# Side-chain recognition between a minibinder and UPF0310 protein KC708_14295

The target was UPF0310 protein KC708_14295 from an Anaerolineae bacterium.

Target sequence: MSRYWIGIASSNHVAIGVEGGFCQLGHGKHTPVMRLKPDDWLIYYAPRTQLKGGDKVQSFVAIGQILEGEPYQHAQTEQFTPWRRDVNYLDAETAPIRPLLHILNCIHDPQHWGMQFRRSLFEIDQHDFEIIADAMNVSEAVEPQAG

Starting binder sequence: MRRRMSLEELAERWKSELERAGNAREFIRREVKRMRESKEDDPAYDAFEDILEEYGVDFFELIEVIDEVYDEQ

Modelled complex:
């Protein structure tokens, strides 16, 4: 049974992953990527365009399904070899989080939600996944298939 | 009655505690729990990140501590 996840990264970083068909989490750490399994769904939330000094984004910016294969390392530079998984990203619209704050189960207090969205990766329920996918205008693309 | 500290007051406290801490990660964990209990918002987390960077602490160490605090719940 597929699980649903929110991952957090800057929108500039997510865009690189979308172009390359991969995800990286926790600044290239192994552990968060190991939690994802083939057929799981990943939604990226971006607080800002870049981690430090960027403009506010505060939106869900990408959604895709984890592809077959194992996590692997990639040498981005001589000093940075992040862990990755391959992802089939959908052609989705961005969706601001603020209209959703009162209806997402993963948000316990709409006035104090920012700490939750500073984690690297967390699991969400199907209710939240469907709400976000609908806000991103991809609800038909994410419906389950029997086989 | 408890009063919410201003960001300036928090910054002074954070610097003092970091200078006295033998283990920055233990301090970060305690402060993340306090910030969660006090319902601090995004500006407070931004200021905390800035102070941690000033003291040479990696941004991603804060992320790992936040993950750990949530996983304990």
């Amino acid at each position: 049974m597929s699980r649903y996840w929110i991952g957090i990264a800057s929108s500039n970083h997510v865009a690189i992953g979308v172009e390359g068909g991969f995800c990286q989490l926790g600044h290239g750490k192994h552990t968060p990527v190991m939690r994802l399994k083939p057929d799981d769904w990943l939604i990226y939330y971006a607080p800002r365009t870049q981690l430090k000094g960027g403009d506010k984004v505060q939106s869900f910016v990408a959604i895709g399904q984890i592809l077959e294969g194992e996590p692997y390392q990639h040498a981005q530079t001589e000093q940075f070899t992040p862990w990755r998984r391959d992802v089939n990203y959908l052609d989705a619209e961005t969706a601001p989080i603020r209209p959703l704050l009162h209806i997402l189960n993963c948000i316990h207090d709409p006035q104090h939600w920012g700490m939750q969205f500073r984690r690297s990766l967390f699991e969400i329920d199907q209710h939240d996944f469907e709400i976000i996918a609908d806000a991103m205008n991809v609800s038909e693309a994410v419906e389950p298939q029997a086989g | 009655m408890r009063r919410r500290m201003s960001l300036e007051e928090l910054a002074e406290r954070w610097k003092s505690e970091l200078e006295r801490a033998g283990n920055a990660r233990e301090f970060i964990r305690r402060e993340v729990k306090r910030m969660r209990e006090s319902k601090e918002d995004d500006p407070a987390y931004d200021a905390f990140e800035d102070i941690l960077e000033e003291y040479g602490v990696d941004f991603f160490e804060l992320i790992e501590v936040i993950d750990e605090v949530y996983d304990e719940q």

All structures and outcomes described here were predicted by a structural model, and none was verified by measurement.

## The helical face against target H27 and M115 to S120

The first mutant combined the binder replacements F60Y and D67R, and was predicted to bind far more weakly than the starting design, which remained the running best. In the binder's fourth helix, F60 had rested against target H27 and L51, while D67 had formed a salt bridge with target R119 and hydrogen bonds with S120. The mutant could not be placed reliably, so its new contacts were unknown.

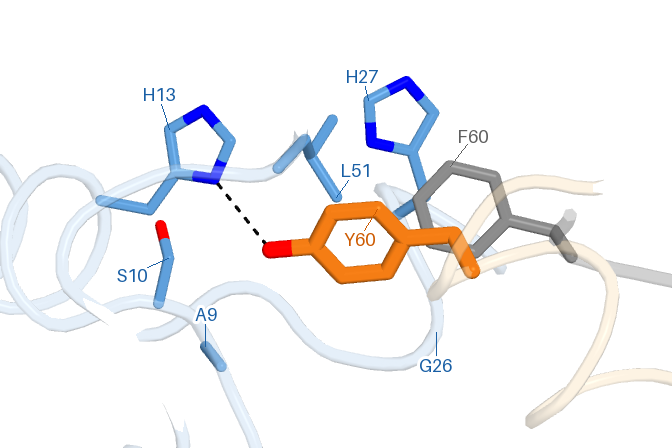
F60Y near target G26, H27 and L51, with the old side chain in gray, the new one in orange and target residues in blue. Throughout, dashed lines are the polar contacts of just the one model drawn; the text follows the consensus of the predictions, so the two can differ.

D42W, in the third helix, was predicted to impair binding. The aspartate had paired with target R118, a salt bridge that a bulky, neutral tryptophan cannot make. That loss was a plausible cause, although no dependable bound structure emerged.

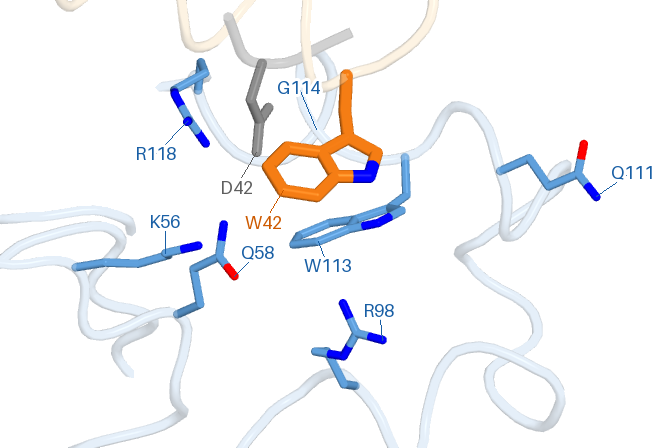
D42W among target residues including Q58, W113 and R118.

With R36A, I66E, D67N and D71S together, computed binding went down sharply. Binder R36 and I66 had both touched target M115, and binder D67 and D71 had paired with target R119. The mutant, whose position was uncertain, put a charge into a nonpolar contact and removed those acidic partners. Any of these changes could have contributed.

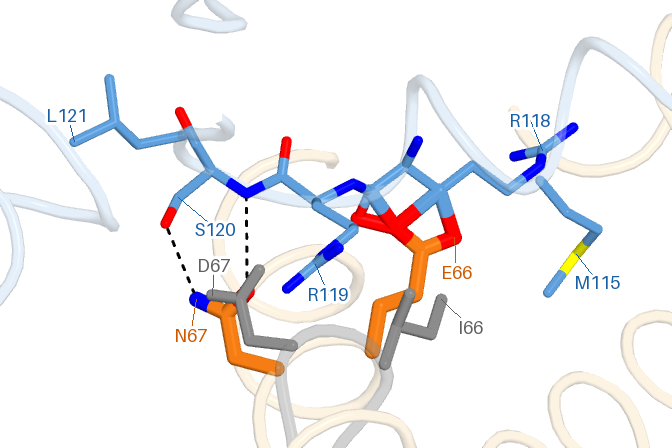
I66E and D67N beside target M115, R118, R119 and S120.

The mutant carrying R36L and Y70H was predicted to bind more weakly. Binder Y70 had lain across target M115, Q116 and R119 and hydrogen-bonded to the Q116 backbone. A shorter histidine might not span that surface, but the complex was poorly defined, and the change at binder R36, another neighbor of target M115, could also have mattered.

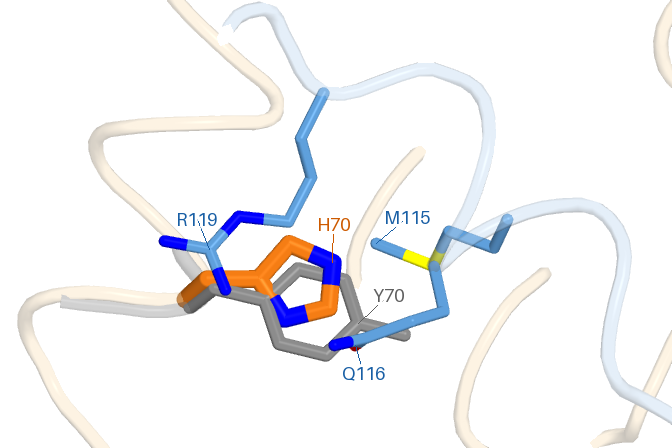
Y70H, overlaid on the earlier design's pose, with target M115, Q116 and R119.

Combining E40K, D46N, F60Q and I63P lowered computed binding and left no convincing arrangement of the chains. The original residues had reached target H112, R118, H27 and S120, respectively. Removing the charge of binder D46 and putting proline in the fourth helix were both plausible liabilities, though neither was isolated.

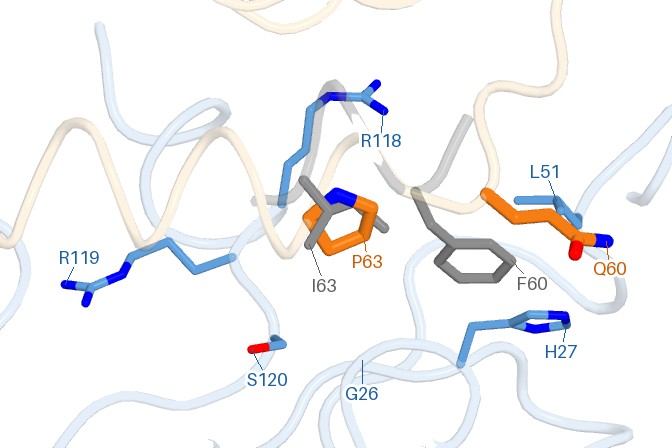
I63P and F60Q with target H27, L51, R119 and S120.

D67L alone was predicted to impair binding severely. Leucine is roughly the shape of aspartate, but its side chain can neither pair with target R119 nor accept hydrogen bonds from S120. The mutant had no trustworthy placement, and the result suggested that this site needed polar chemistry as well as fit.

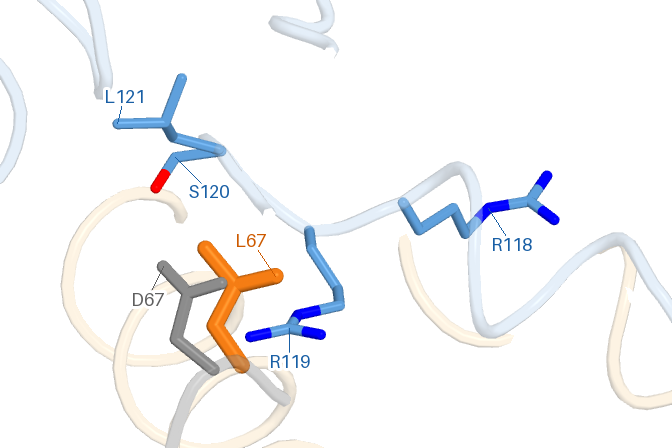
D67L, superimposed on the earlier design's pose, near target R119, S120 and L121.

Computed binding went down with F59Y and D71Q. Binder F59 had made no consistent contact with the target, whereas D71 had formed a salt bridge with target R119. Losing that charge might have been costly, or the added hydroxyl might have disturbed local packing; the uncertain complex did not distinguish the two.

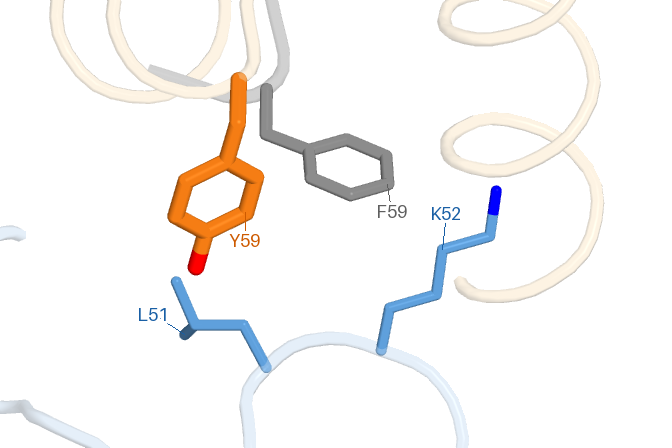
F59Y, laid onto the earlier design's pose, near target L51 and K52.

F60L with D67Y gave a mutant predicted to bind much more weakly. Leucine kept a nonpolar side chain at the position that had faced target H27 and L51, while tyrosine put a large ring where a compact acid had met target S120. No reliable geometry emerged, but the earlier D67L result made loss of the aspartate a likely contributor.

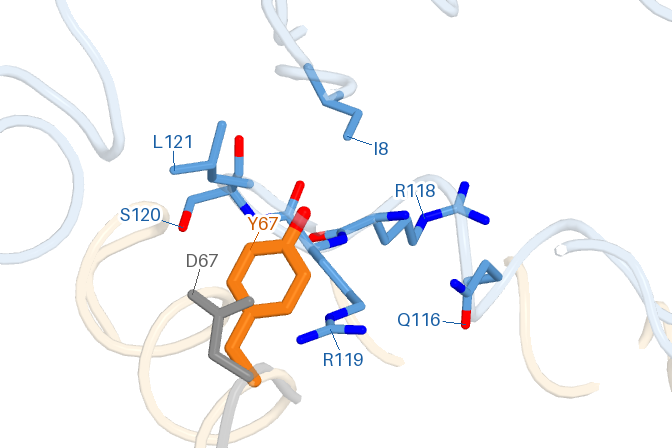
D67Y, overlaid on the earlier design's pose, with target Q116, R119, S120 and L121.

A steep fall in computed binding followed I66L and D67P. Binder I66 had nestled against target M115, R118 and R119, and leucine preserved its nonpolar character. Proline removed the neighboring carboxylate and might also have distorted the helix. With the binding mode unresolved, the leucine could not be judged separately.

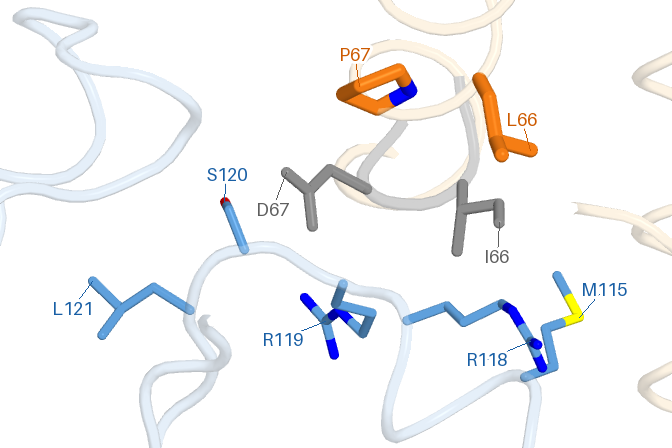
D67P and I66L, set on the earlier design's pose, beside target M115, R118, R119 and S120.

On its own, D67R was predicted to weaken binding greatly. It placed a positive charge at the position that had paired with target R119, and the binder again lacked a well-defined position. This replacement could therefore account for the first mutant without F60Y. Because neutral leucine had also fared badly, loss of the aspartate's interactions was a broader explanation than repulsion.

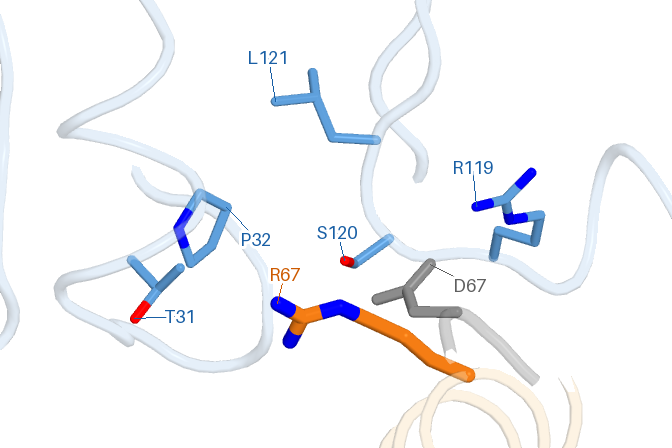
D67R with target T31, P32, R119 and S120.

## The edges at target H112 and K52

The loop replacement E40F left computed binding about the same. Binder E40 had made a backbone hydrogen bond to target H112, which the phenylalanine only grazed. The glutamate apparently added little, and the ring found no substantial packing in exchange.

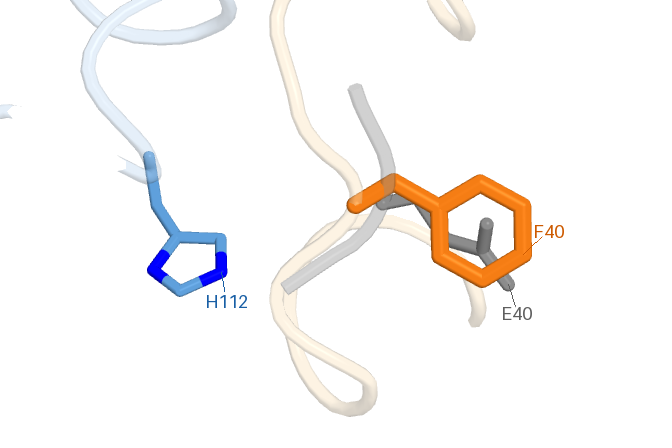
E40F beside target H112.

E53V, in the third helix, was predicted to make little difference to binding. The glutamate had lain against target K52 and formed a salt bridge with it, whereas valine scarcely reached it. Ion pairs open to water often yield little net benefit, which might have applied here. The starting design was still the running best.

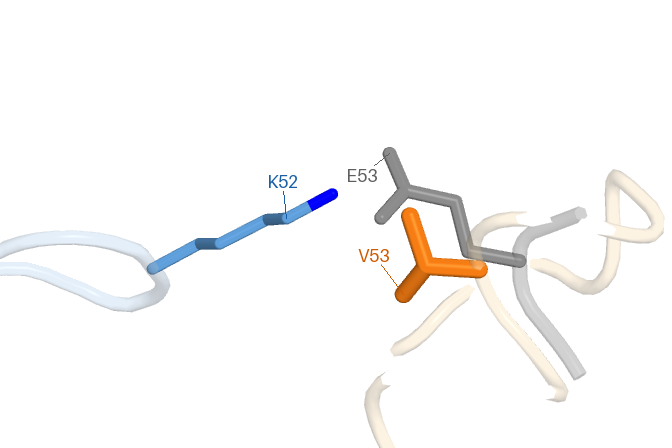
E53V beside target K52.

## The contacts at target S120 and M115

I63D, in the fourth helix, was predicted to impair binding. Isoleucine had packed against target R119 and S120, and the aspartate mutant could not be positioned with confidence. Despite the nearby arginine, the cost of stripping water from a carboxylate might have outweighed any attraction.

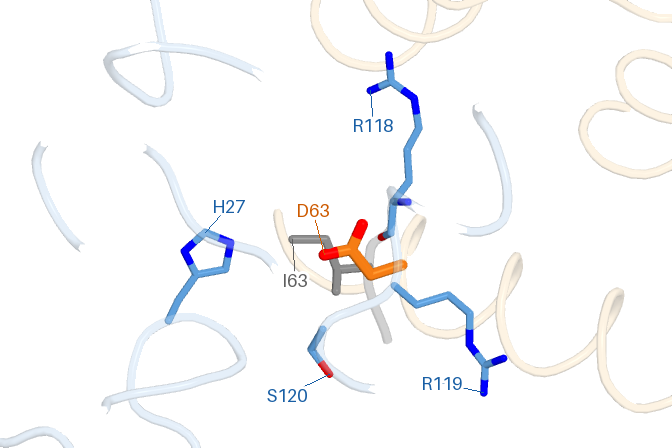
I63D with target H27, R118, R119 and S120.

V32I with I63T was predicted to improve binding, and this mutant became the running best. In the second helix, binder I32 kept the contact that valine had made with target M115, using a slightly larger side chain. Binder T63 still touched target S120 but no longer packed against R119. Fuller packing at the methionine or a small, neutral polar group near the serine could have helped; neither was tested alone.

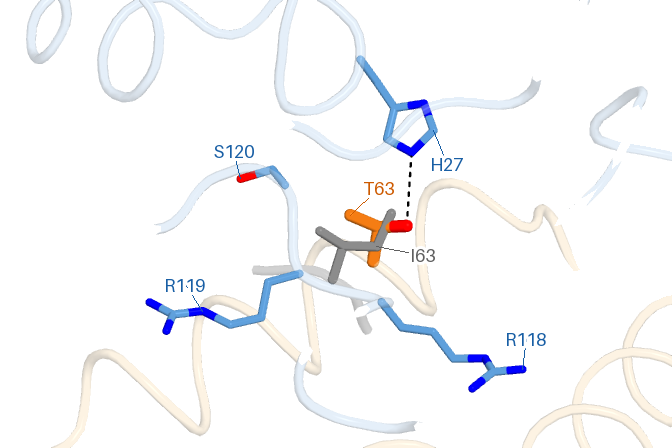
I63T with target H27, R118, R119 and S120.

## The third helix and its neighbors around target R118

With P43E, computed binding went up greatly, and the replacement joined V32I and I63T in the running best. Neither proline nor glutamate made a persistent target contact, so direct interactions did not explain the gain. Nearby, the backbone hydrogen bond to target H112 passed from binder K39 to E40, and binder Y45 gained contact with that histidine. Removing proline might have let the third helix settle differently, or the added charge might have suited the basic target surface.

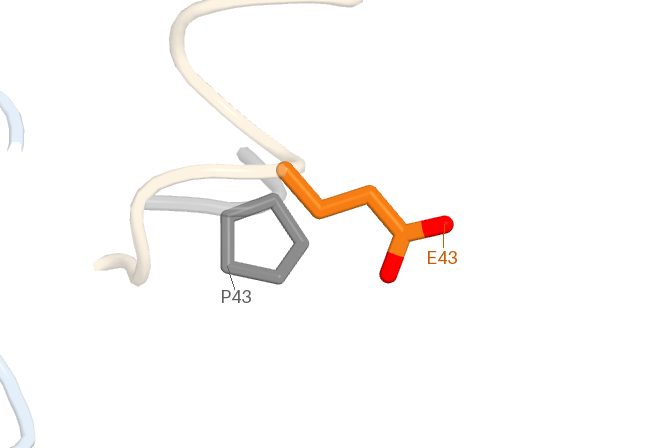
P43E, with no target residue close enough to be drawn.

The mutant with E49D and F60G was predicted to bind far more weakly and was not kept. Binder E49 had paired with target R48 and R118, but the shorter aspartate paired with target K52 instead. Glycine gave up the ring's packing against target H27 and L51. The binder also lost backbone hydrogen bonds to target H112 and R48, suggesting a wider shift.

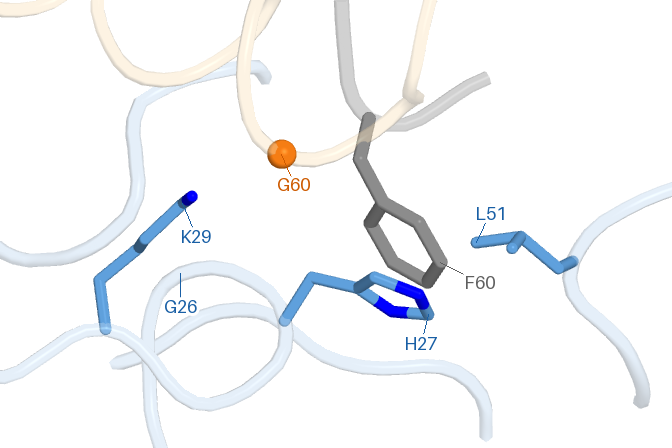
F60G near target G26, H27, K29 and L51.

Together, D41Y and D46N were predicted to impair binding strongly, leaving the running best unchanged. Binder D41 had only brushed target Q111; the tyrosine lay against target H112, which binder Y45 ceased to touch. Binder D46 had formed salt bridges with target R48, K56 and R118, whereas asparagine made only a hydrogen bond to R118. Neutralizing an acid within this basic cluster was the likelier cause, though it was not isolated.

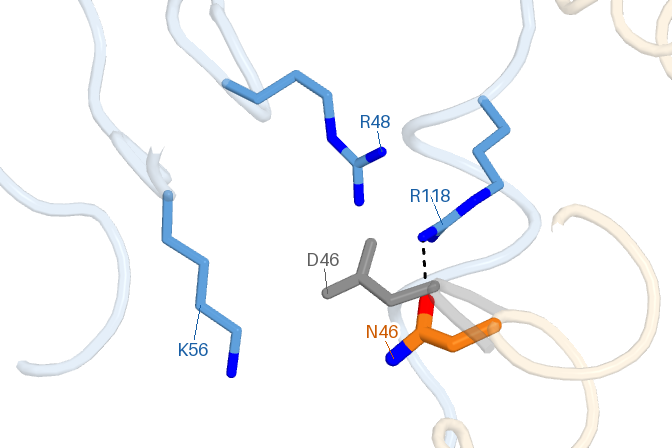
D46N among target R48, K56 and R118.

A24V, R36L, Y45I and F60G produced a mutant predicted to bind more tightly, and all were carried forward. Binder position 24 made no lasting target contact before or after. Binder L36 kept the contact with target M115, now joined by binder M35, while I45 retained target M115 and R118 and traded H112 for G114. Binder G60 again lost the ring's packing, but neighboring F59 came against target H27. A more aliphatic enclosure of the methionine might have helped, with F59 compensating for the missing ring. R36L and F60G had both appeared in mutants with weaker computed binding, showing how little a combination could reveal about its individual members.

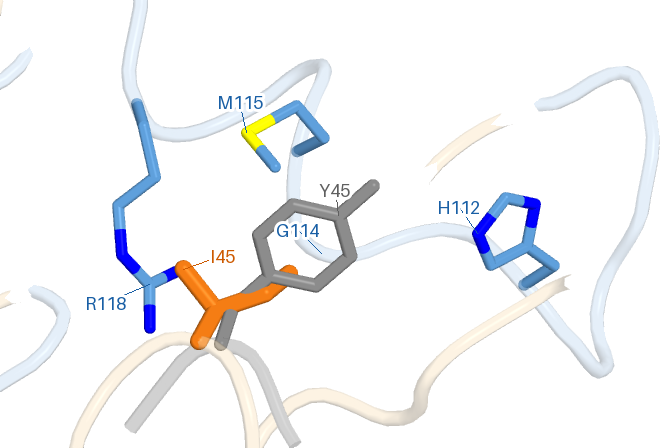
Y45I with target H112, G114, M115 and R118.

## The interface as a whole

That mutant was the overall best. It carried A24V, V32I, R36L, P43E, Y45I, F60G and I63T, and was predicted to bind far more tightly than the starting design, in a confidently modelled complex.

Final binder sequence: MRRRMSLEELAERWKSELERAGNVREFIRREIKRMLESKEDDEAIDAFEDILEEYGVDFGELTEVIDEVYDEQ

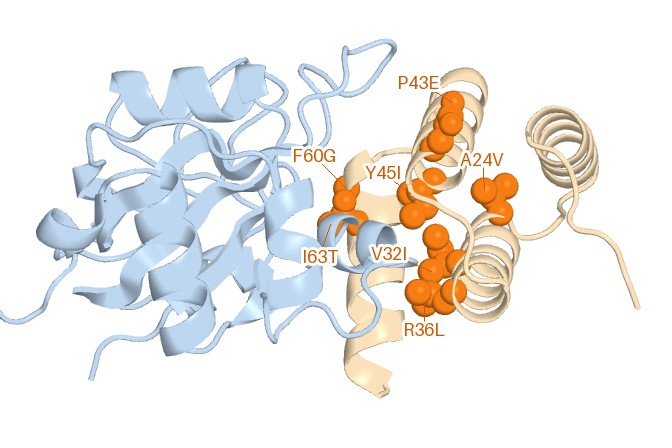
The final complex, with the target in pale blue, the binder in pale orange and side chains that differ from the start as orange spheres.

The predictions favored a nonpolar enclosure for target M115, built from binder I32, M35, L36, I45, I66 and Y70. Beside it, they favored acids at binder D42, D46, E49 and D50, facing the basic cluster of target R48, K56 and R118. Target S120 was best served by aspartate at binder position 67, with an uncharged residue at 63, where threonine also hydrogen-bonded to target H27. Glutamate was preferred to proline at binder position 43, and the ring at 60 appeared dispensable when F59 covered target H27 and L51.

Binder positions 40 and 53 tolerated the nonpolar replacements tried. The predictions argued most clearly against replacing binder D67, putting tryptophan at 42 or putting aspartate at 63. On the less direct evidence of combined replacements, they also discouraged neutralizing binder D46 or shortening E49.